# A nanobody against a bacterial DUF952 protein, side chain by side chain

The target, a bacterial DUF952 domain-containing protein: MLIYHVVKKCKWRLCEEGEDYEAESLHTEGFIHCSFQFQLEDVLRRYFADERKVIILHVNSFLLRSEIIVEPATNGEFYPHVYGRINRSAIIKVEERTIFFDAREF

The starting binder, a nanobody (VHH): EVQLVESGGGLVQPGGSLRLSCAASGFTLSDAEINWVRQAPGKGLEWIGRIFNDGSLRYNPSLQSLVTISRDNSKNTLYLQMNSLRAEDTATYYCARLEDGNPVKSYWGQGTTVTVSS

Predicted structure:
């Protein structure tokens, strides 16, 4: 099963090749935020609407060394949380995505 | 307004115990997930644990034997009990309401400082 992690392009560029991936949330919440495919567009809209481009990590959950716990968010919807670093061998695709502005909101 | 105020920090001897409080206002604790996080001087943030809105708990495995999180809904207050304290537990301790990883809507207290020294 694939799960998805969204990261700003500037932060992704700072990650050294061969190093396991970590996000700030690992140190503040104990886990890295991921989403199922059907949740991805809502995550982009809710949290990344003002970014021009983002990086989406496609993570194969069967290749993860860290534990995945499916837990509710404050909205009651369940999300996959990765309790640890994401090993590079589990990242099967690094997707750059352009976020389009809705001009009617200005 | 959502506010979180930590208290109960101070000077404690090695081997001692201390209970920190996190008083919430502007929201009901049982409607939110709250994390305890600490920062030792000159170090990065370290996650301690989380209480979910239903009262279930998750701890950092490296700290699990040293800490206990509890909640008193009648006082809208969260607690962090710390035991067998060591000098390395010297830090500023924060409670934080993190909105599904959205840093724009994150609410942090100002922190309470714990110093473990003989």
């Amino acid at each position: 099963m694939l799960i998805y992690h969204v990261v700003k392009k500037c932060k992704w560029r700072l990650c050294e090749e061969g190093e396991d991936y970590e996000a700030e949330s690992l140190h503040t919440e104990g886990f890295i935020h991921c989403s199922f495919q059907f949740q991805l567009e809502d995550v982009l809209r809710r949290y990344f609407a003002d970014e021009r481009k983002v990086i989406i990590l496609h993570v194969n959950s069967f290749l993860l060394r860290s534990e995945i716990i499916v837990e509710p968010a404050t909205n009651g919807e369940f999300y996959p949380h990765v309790y640890g670093r994401i090993n590079r061998s589990a990242i099967i695709k690094v997707e750059e995505r352009t976020i389009f502005f809705d001009a009617r909101e200005f | 307004e959502v506010q979180l105020v930590e208290s109960g920090g101070g000077l404690v001897q090695p081997g001692g115990s201390l209970r920190l409080s996190c008083a919430a206002s502007g929201f009901t604790l049982s409607d939110a997930e709250i994390n305890w996080v600490r920062q030792a001087p000159g170090k990065g943030l370290e996650w301690i644990g989380r209480i979910f809105n239903d009262g279930s708990l998750r701890y950092n495995p490296s700290l699990q034997s040293l800490v206990t999180i509890s909640r008193d809904n009648s006082k809208n207050t969260l607690y962090l009990q710390m035991n067998s304290l060591r000098a390395e537990d010297t830090a500023t301790y924060y409670c934080a309401r993190l909105e599904d990883g959205n840093p724009v809507k994150s609410y942090w207290g100002q922190g309470t400082t714990v110093t473990v020294s003989s």

The site on the target includes a short helical stretch from L26 to E29, the loop after it that carries F31 and H33, and a strand running from I69 to A73 into a loop at T74. The target's K8, V43, Y47, Y79 and Y83 also belong to this surface. Numbering is sequential along each chain and follows no antibody scheme.

All the structures and outcomes here are computed rather than measured, with each design judged at its predicted interface. Every mutant is made from the best design so far, called the baseline, and compared with it.

## CDR2 and CDR1 near the target's E29

Q: What does R50F, in the binder's CDR2, do?

A: It is computed to be strongly unfavorable. R50 forms a salt bridge with the target's E71, hydrogen bonds to Y83 and the backbone of E29, and rests against F31. Phenylalanine has neither the charge nor the hydrogen bond donors for that job, which probably explains why the mutant cannot be placed reliably on the target. The baseline keeps R50.

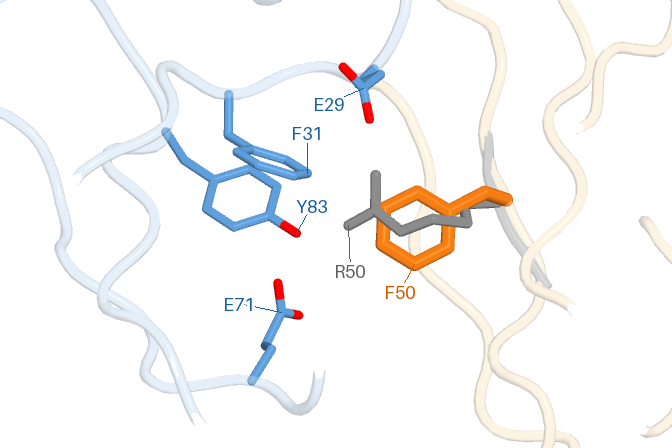
R50F laid onto the earlier design's pose, with the old side chain in gray, the new one in orange and target residues E29, F31, E71 and Y83 in blue. Here and below, any dashes link polar atoms that lie close in one sampled model; the text goes by what most predictions agree on, which may be fewer bonds.

Q: How does N35R, in CDR1, fare?

A: This mutant is a far poorer predicted binder. N35 only grazes the target's T28 and E29, yet with arginine there the calculation finds no dependable binding arrangement. A positive charge near a glutamate looks attractive, but there may be too little room for such a long side chain.

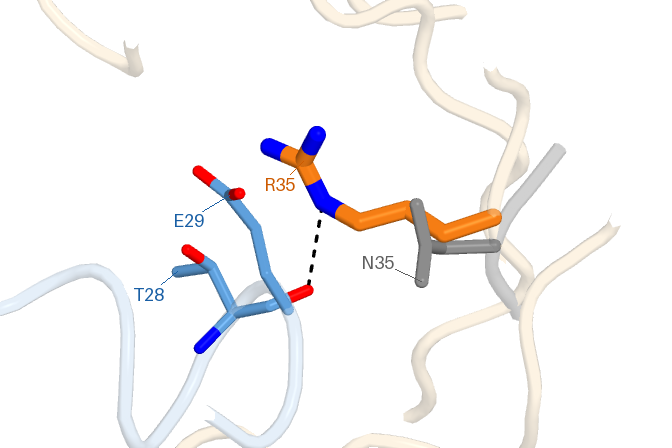
N35R beside target residues T28 and E29.

## CDR3, CDR1 and the surfaces they face

Q: What happens with G101F, in CDR3?

A: The predicted effect is positive. Glycine, which has no side chain, makes only glancing contact with the target's E29 and H33. Phenylalanine settles against the target's H33, V43, Y47 and Y79, and its backbone hydrogen bonds to that histidine. The ring appears to fill a largely aromatic patch that glycine leaves open. G101F joins the baseline.

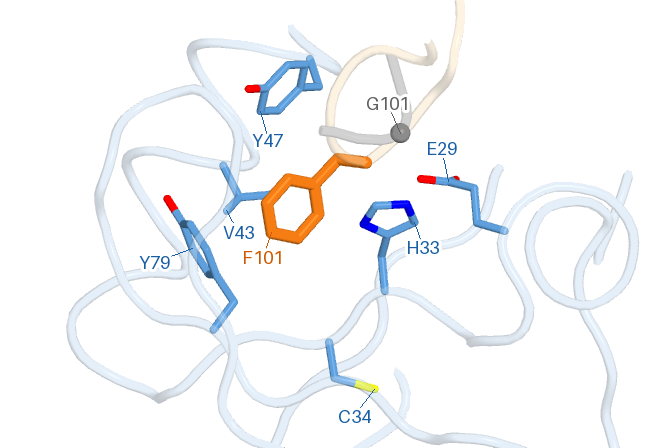
G101F among target residues E29, H33, C34, V43, Y47 and Y79.

Q: What about a smaller side chain at binder position 35, with N35S?

A: It is heavily disfavored by the calculation. The light contact of N35 with the target's T28 and E29 gives way to a complex too uncertain to interpret. Crowding cannot explain a loss with serine, so asparagine's particular length and amide group may be what matters.

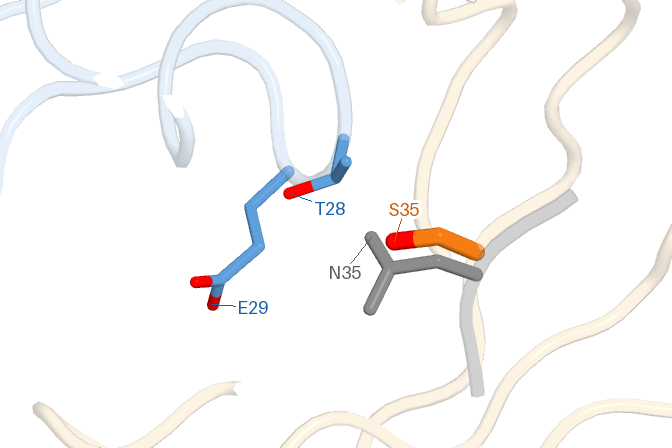
N35S with target residues T28 and E29.

Q: Does A32Y, in CDR1, change the prediction?

A: The predicted effect is about neutral. Neither alanine nor the much larger tyrosine keeps up a contact with the target in this design, so the ring seems to add nothing to the interface. The baseline retains A32.

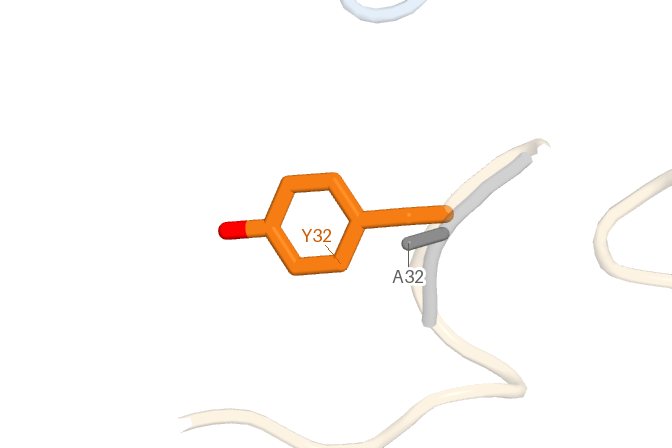
A32Y, with no target residue close enough to be drawn.

Q: And L29I, in the same binder loop?

A: The mutant is a comparable predicted binder. The replacement exchanges one hydrophobic side chain for its isomer, and neither engages the target consistently. It is not carried forward.

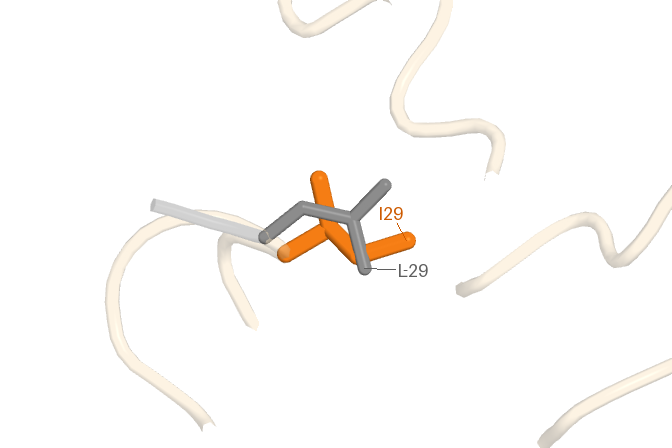
L29I, with no target residue near enough to show.

Q: What is the effect of D100I, in CDR3?

A: It is computed to be unfavorable. D100 hydrogen bonds to both the backbone and the side chain of the target's T74, while lying against Y47, A73 and T74. Isoleucine trades all this for contact with the target's H33. A hydrocarbon side chain cannot accept hydrogen bonds, and the new contact apparently does not make up for them.

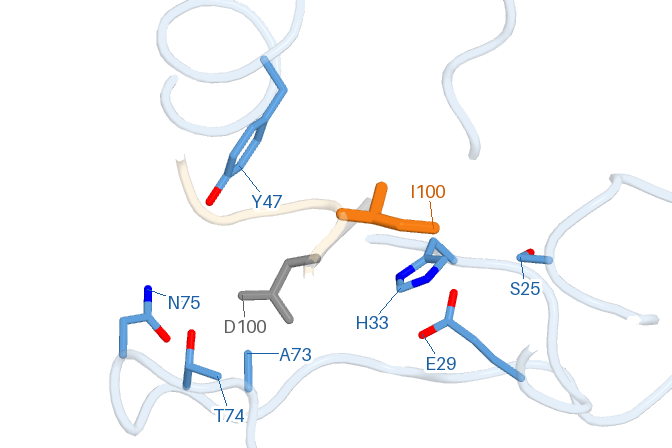
D100I with nearby target residues, including H33, Y47, A73 and T74.

Q: What does adding a hydroxyl to the binder's ring, with F101Y, do?

A: The calculation has no clear preference. Both rings lie against the target's H33, V43 and Y47. Tyrosine touches F48 in place of Y79, and it hydrogen bonds to the backbone of target H33, whereas phenylalanine uses its own backbone to bond to that residue. The patch seems to accept either ring, and F101 stays.

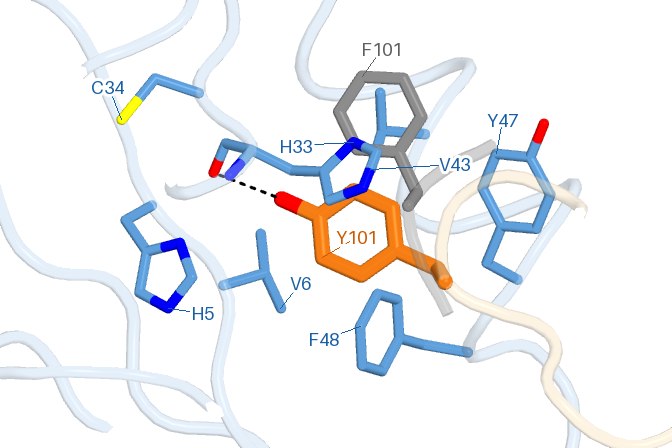
F101Y with surrounding target residues, including H33, V43, Y47 and F48.

Q: How does the binder respond to D100L?

A: The predicted effect is strongly negative. Leucine cannot reproduce the aspartate's hydrogen bonds to target T74, and no trustworthy model of the complex emerges. Because leucine is close to aspartate in shape, this result and D100I together suggest that the position needs its polar end.

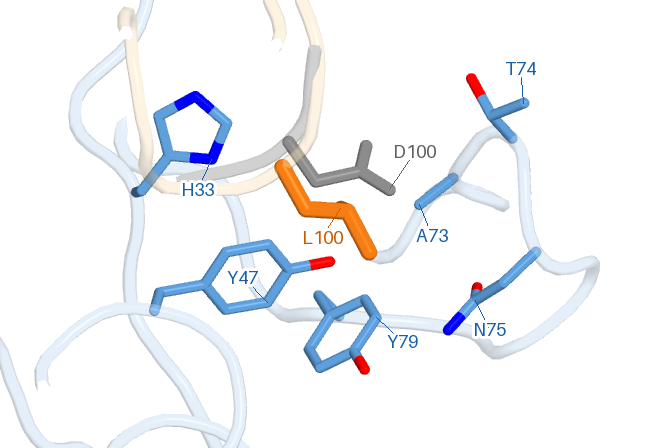
D100L amid target residues that include Y47, A73, T74 and N75.

Q: Where does N35K, back in CDR1, land?

A: It is a much poorer predicted binder. As with arginine and serine, the mutant has no well-defined position on the target. The faint contacts of N35 with target T28 and E29 do not explain such sensitivity. One possibility is that this asparagine helps hold the nanobody's own loops in shape.

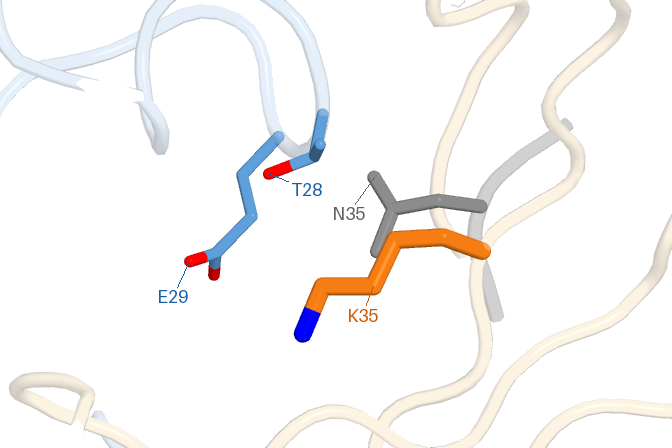
N35K next to target residues T28 and E29.

## Around the target strand from I69 to A73

Q: What comes of E33H, in the binder's CDR1?

A: It is strongly favored by the calculation. Glutamate only brushes the target's P72 and A73. Histidine hydrogen bonds to the backbone of P72 and sits against A73 and T74, while the binder's F52 gains contact with P72. Histidine can donate a hydrogen bond to a backbone carbonyl, which a charged glutamate cannot, and removing a negative charge near target E71 may also help. E33H enters the baseline alongside G101F.

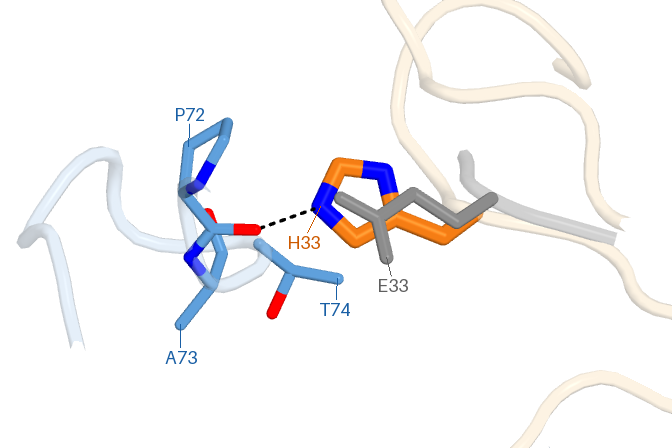
E33H beside target residues P72, A73 and T74.

Q: How does R58L, in CDR2, compare with this baseline?

A: It is computed to be highly unfavorable. R58 forms a salt bridge with the target's E71 and lies along I69 and Y83, of which leucine retains only Y83. The changes also spread: the binder's H33 gains contact with target P72 but loses T74, N35 loses contact with target E29, and D100 gives up its hydrogen bond to the T74 side chain. This suggests that R58 helps seat the whole nanobody.

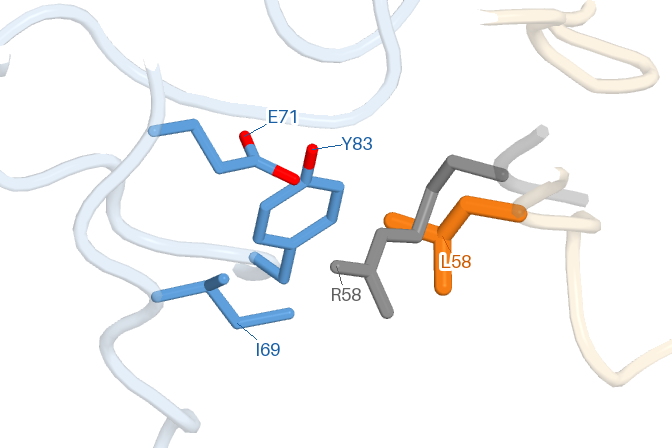
R58L with target residues I69, E71 and Y83.

Q: What if the binder takes H33M and N35K together?

A: The predicted effect is large and negative. In the baseline, binder H33 bonds to the backbone of target P72 and touches A73 and T74, while N35 rests against target E29. The double mutant cannot be positioned with confidence. N35K alone is already very damaging in an earlier baseline, so the part played by methionine is unknown.

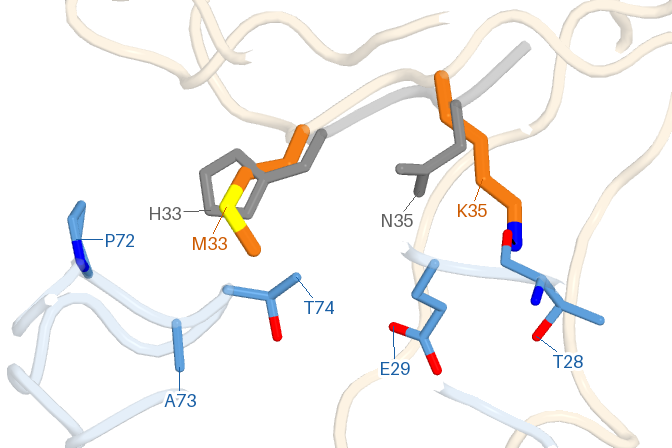
H33M and N35K with target residues T28, E29, P72, A73 and T74.

Q: And the pairing of D31N in CDR1 with R50I in CDR2?

A: This mutant is a far poorer predicted binder, and its placement on the target is uncertain. D31 has no lasting target contact to lose, whereas R50 supplies polar links to the target's E29, E71 and Y83. R50I is the likelier cause, in line with R50F, although neither replacement in this pair is tested alone.

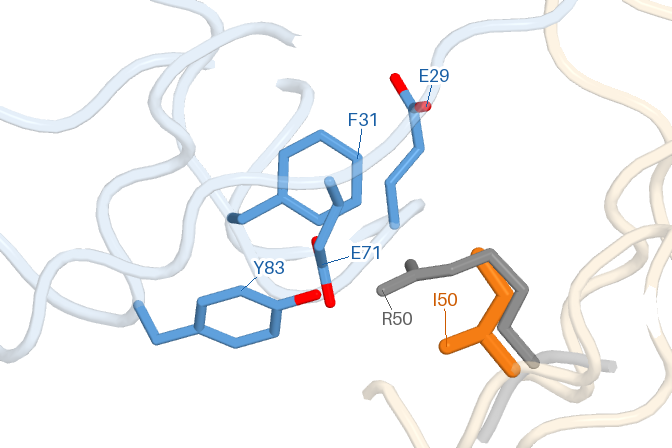
R50I with target residues E29, F31, E71 and Y83.

Q: Does L57T, in CDR2, make a difference?

A: It is computed to be roughly neutral. Neither leucine nor the smaller, more polar threonine stays in touch with the target. The neighboring R58 gains some close contact with target E71, its existing salt bridge partner, without evident benefit. The baseline keeps L57.

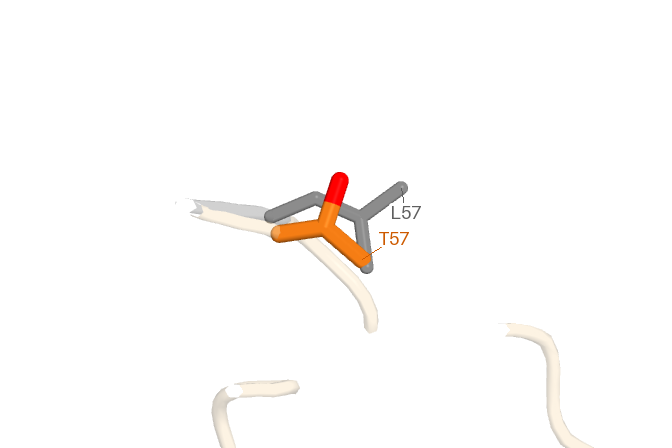
L57T, with no target residue within drawing range.

Q: What does R58V do, one binder position along?

A: It is disfavored by the calculation. Like leucine, valine keeps contact with the target's Y83 but loses I69 and the salt bridge to E71. Both results point to a need for arginine's reach and charge. The penalty is smaller than with leucine, perhaps because the rest of the interface holds its contacts here.

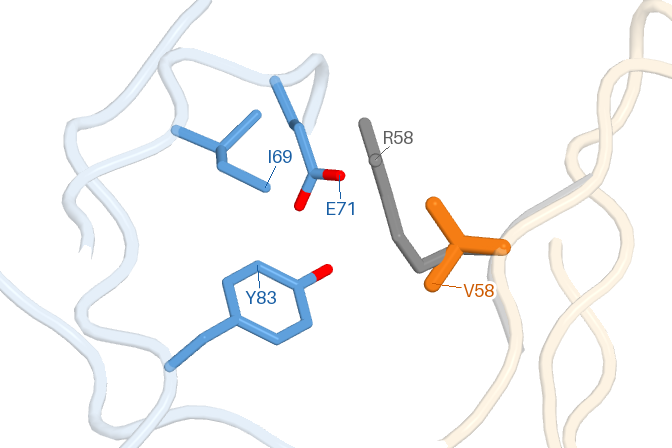
R58V near target residues I69, E71 and Y83.

## The target loops at T74 and K8

Q: What happens when A32Y in CDR1 is combined with V104E in CDR3?

A: The mutant is a better predicted binder. V104 has no persistent target contact, while glutamate forms a salt bridge with the target's K8. A32 just skims target T74 in this baseline, and tyrosine makes fuller contact with it. A32Y alone is neutral in an earlier baseline, but that one lacks the neighboring E33H, so the gain cannot be assigned to either replacement. Both are carried forward.

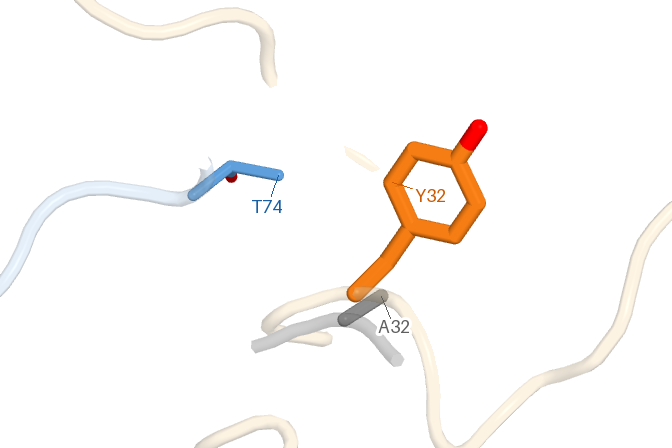
A32Y beside target residue T74.

## The interface as a whole

The best design overall carries A32Y, E33H, G101F and V104E. It is a far better predicted binder than the start, and its interface is modelled with confidence.

Its sequence: EVQLVESGGGLVQPGGSLRLSCAASGFTLSDYHINWVRQAPGKGLEWIGRIFNDGSLRYNPSLQSLVTISRDNSKNTLYLQMNSLRAEDTATYYCARLEDFNPEKSYWGQGTTVTVSS

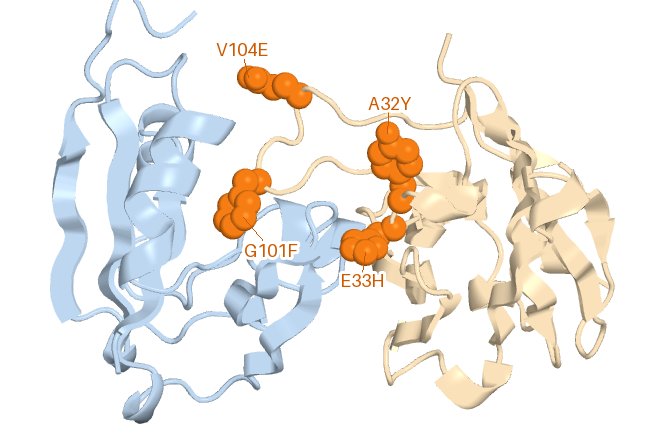
The final complex, with the target in pale blue, the binder in pale orange and the side chains that differ from the start as orange spheres.

## What this target wants from a binder

The predictions favor arginines at binder positions 50 and 58, both paired with the target's E71, with R50 also hydrogen bonding to target E29 and Y83. Next to these, they favor polar partners for the target's stretch from P72 to T74: histidine at binder position 33 and aspartate at 100. Asparagine is preferred at binder position 35 over every alternative tried, although its modest contacts do not reveal why.

At binder position 101, the calculation favors an aromatic ring, either phenylalanine or tyrosine, against the target's H33, V43 and Y47. Tyrosine at binder position 32 and glutamate at 104 are favored as a pair, reaching target T74 and K8 respectively. The nanobody's V37, W47, L98 and W108 cover the region around target T28 in both the starting and final models, but no mutant tests them.

The predictions argue against hydrophobic replacements at binder positions 50, 58 and 100, and against arginine, lysine or serine at 35. The replacements tried at binder positions 29 and 57, which lack stable target contacts, make little difference. Overall, the favored designs put a ring on the target's aromatic patch while preserving the salt bridges and hydrogen bonds along its polar surface.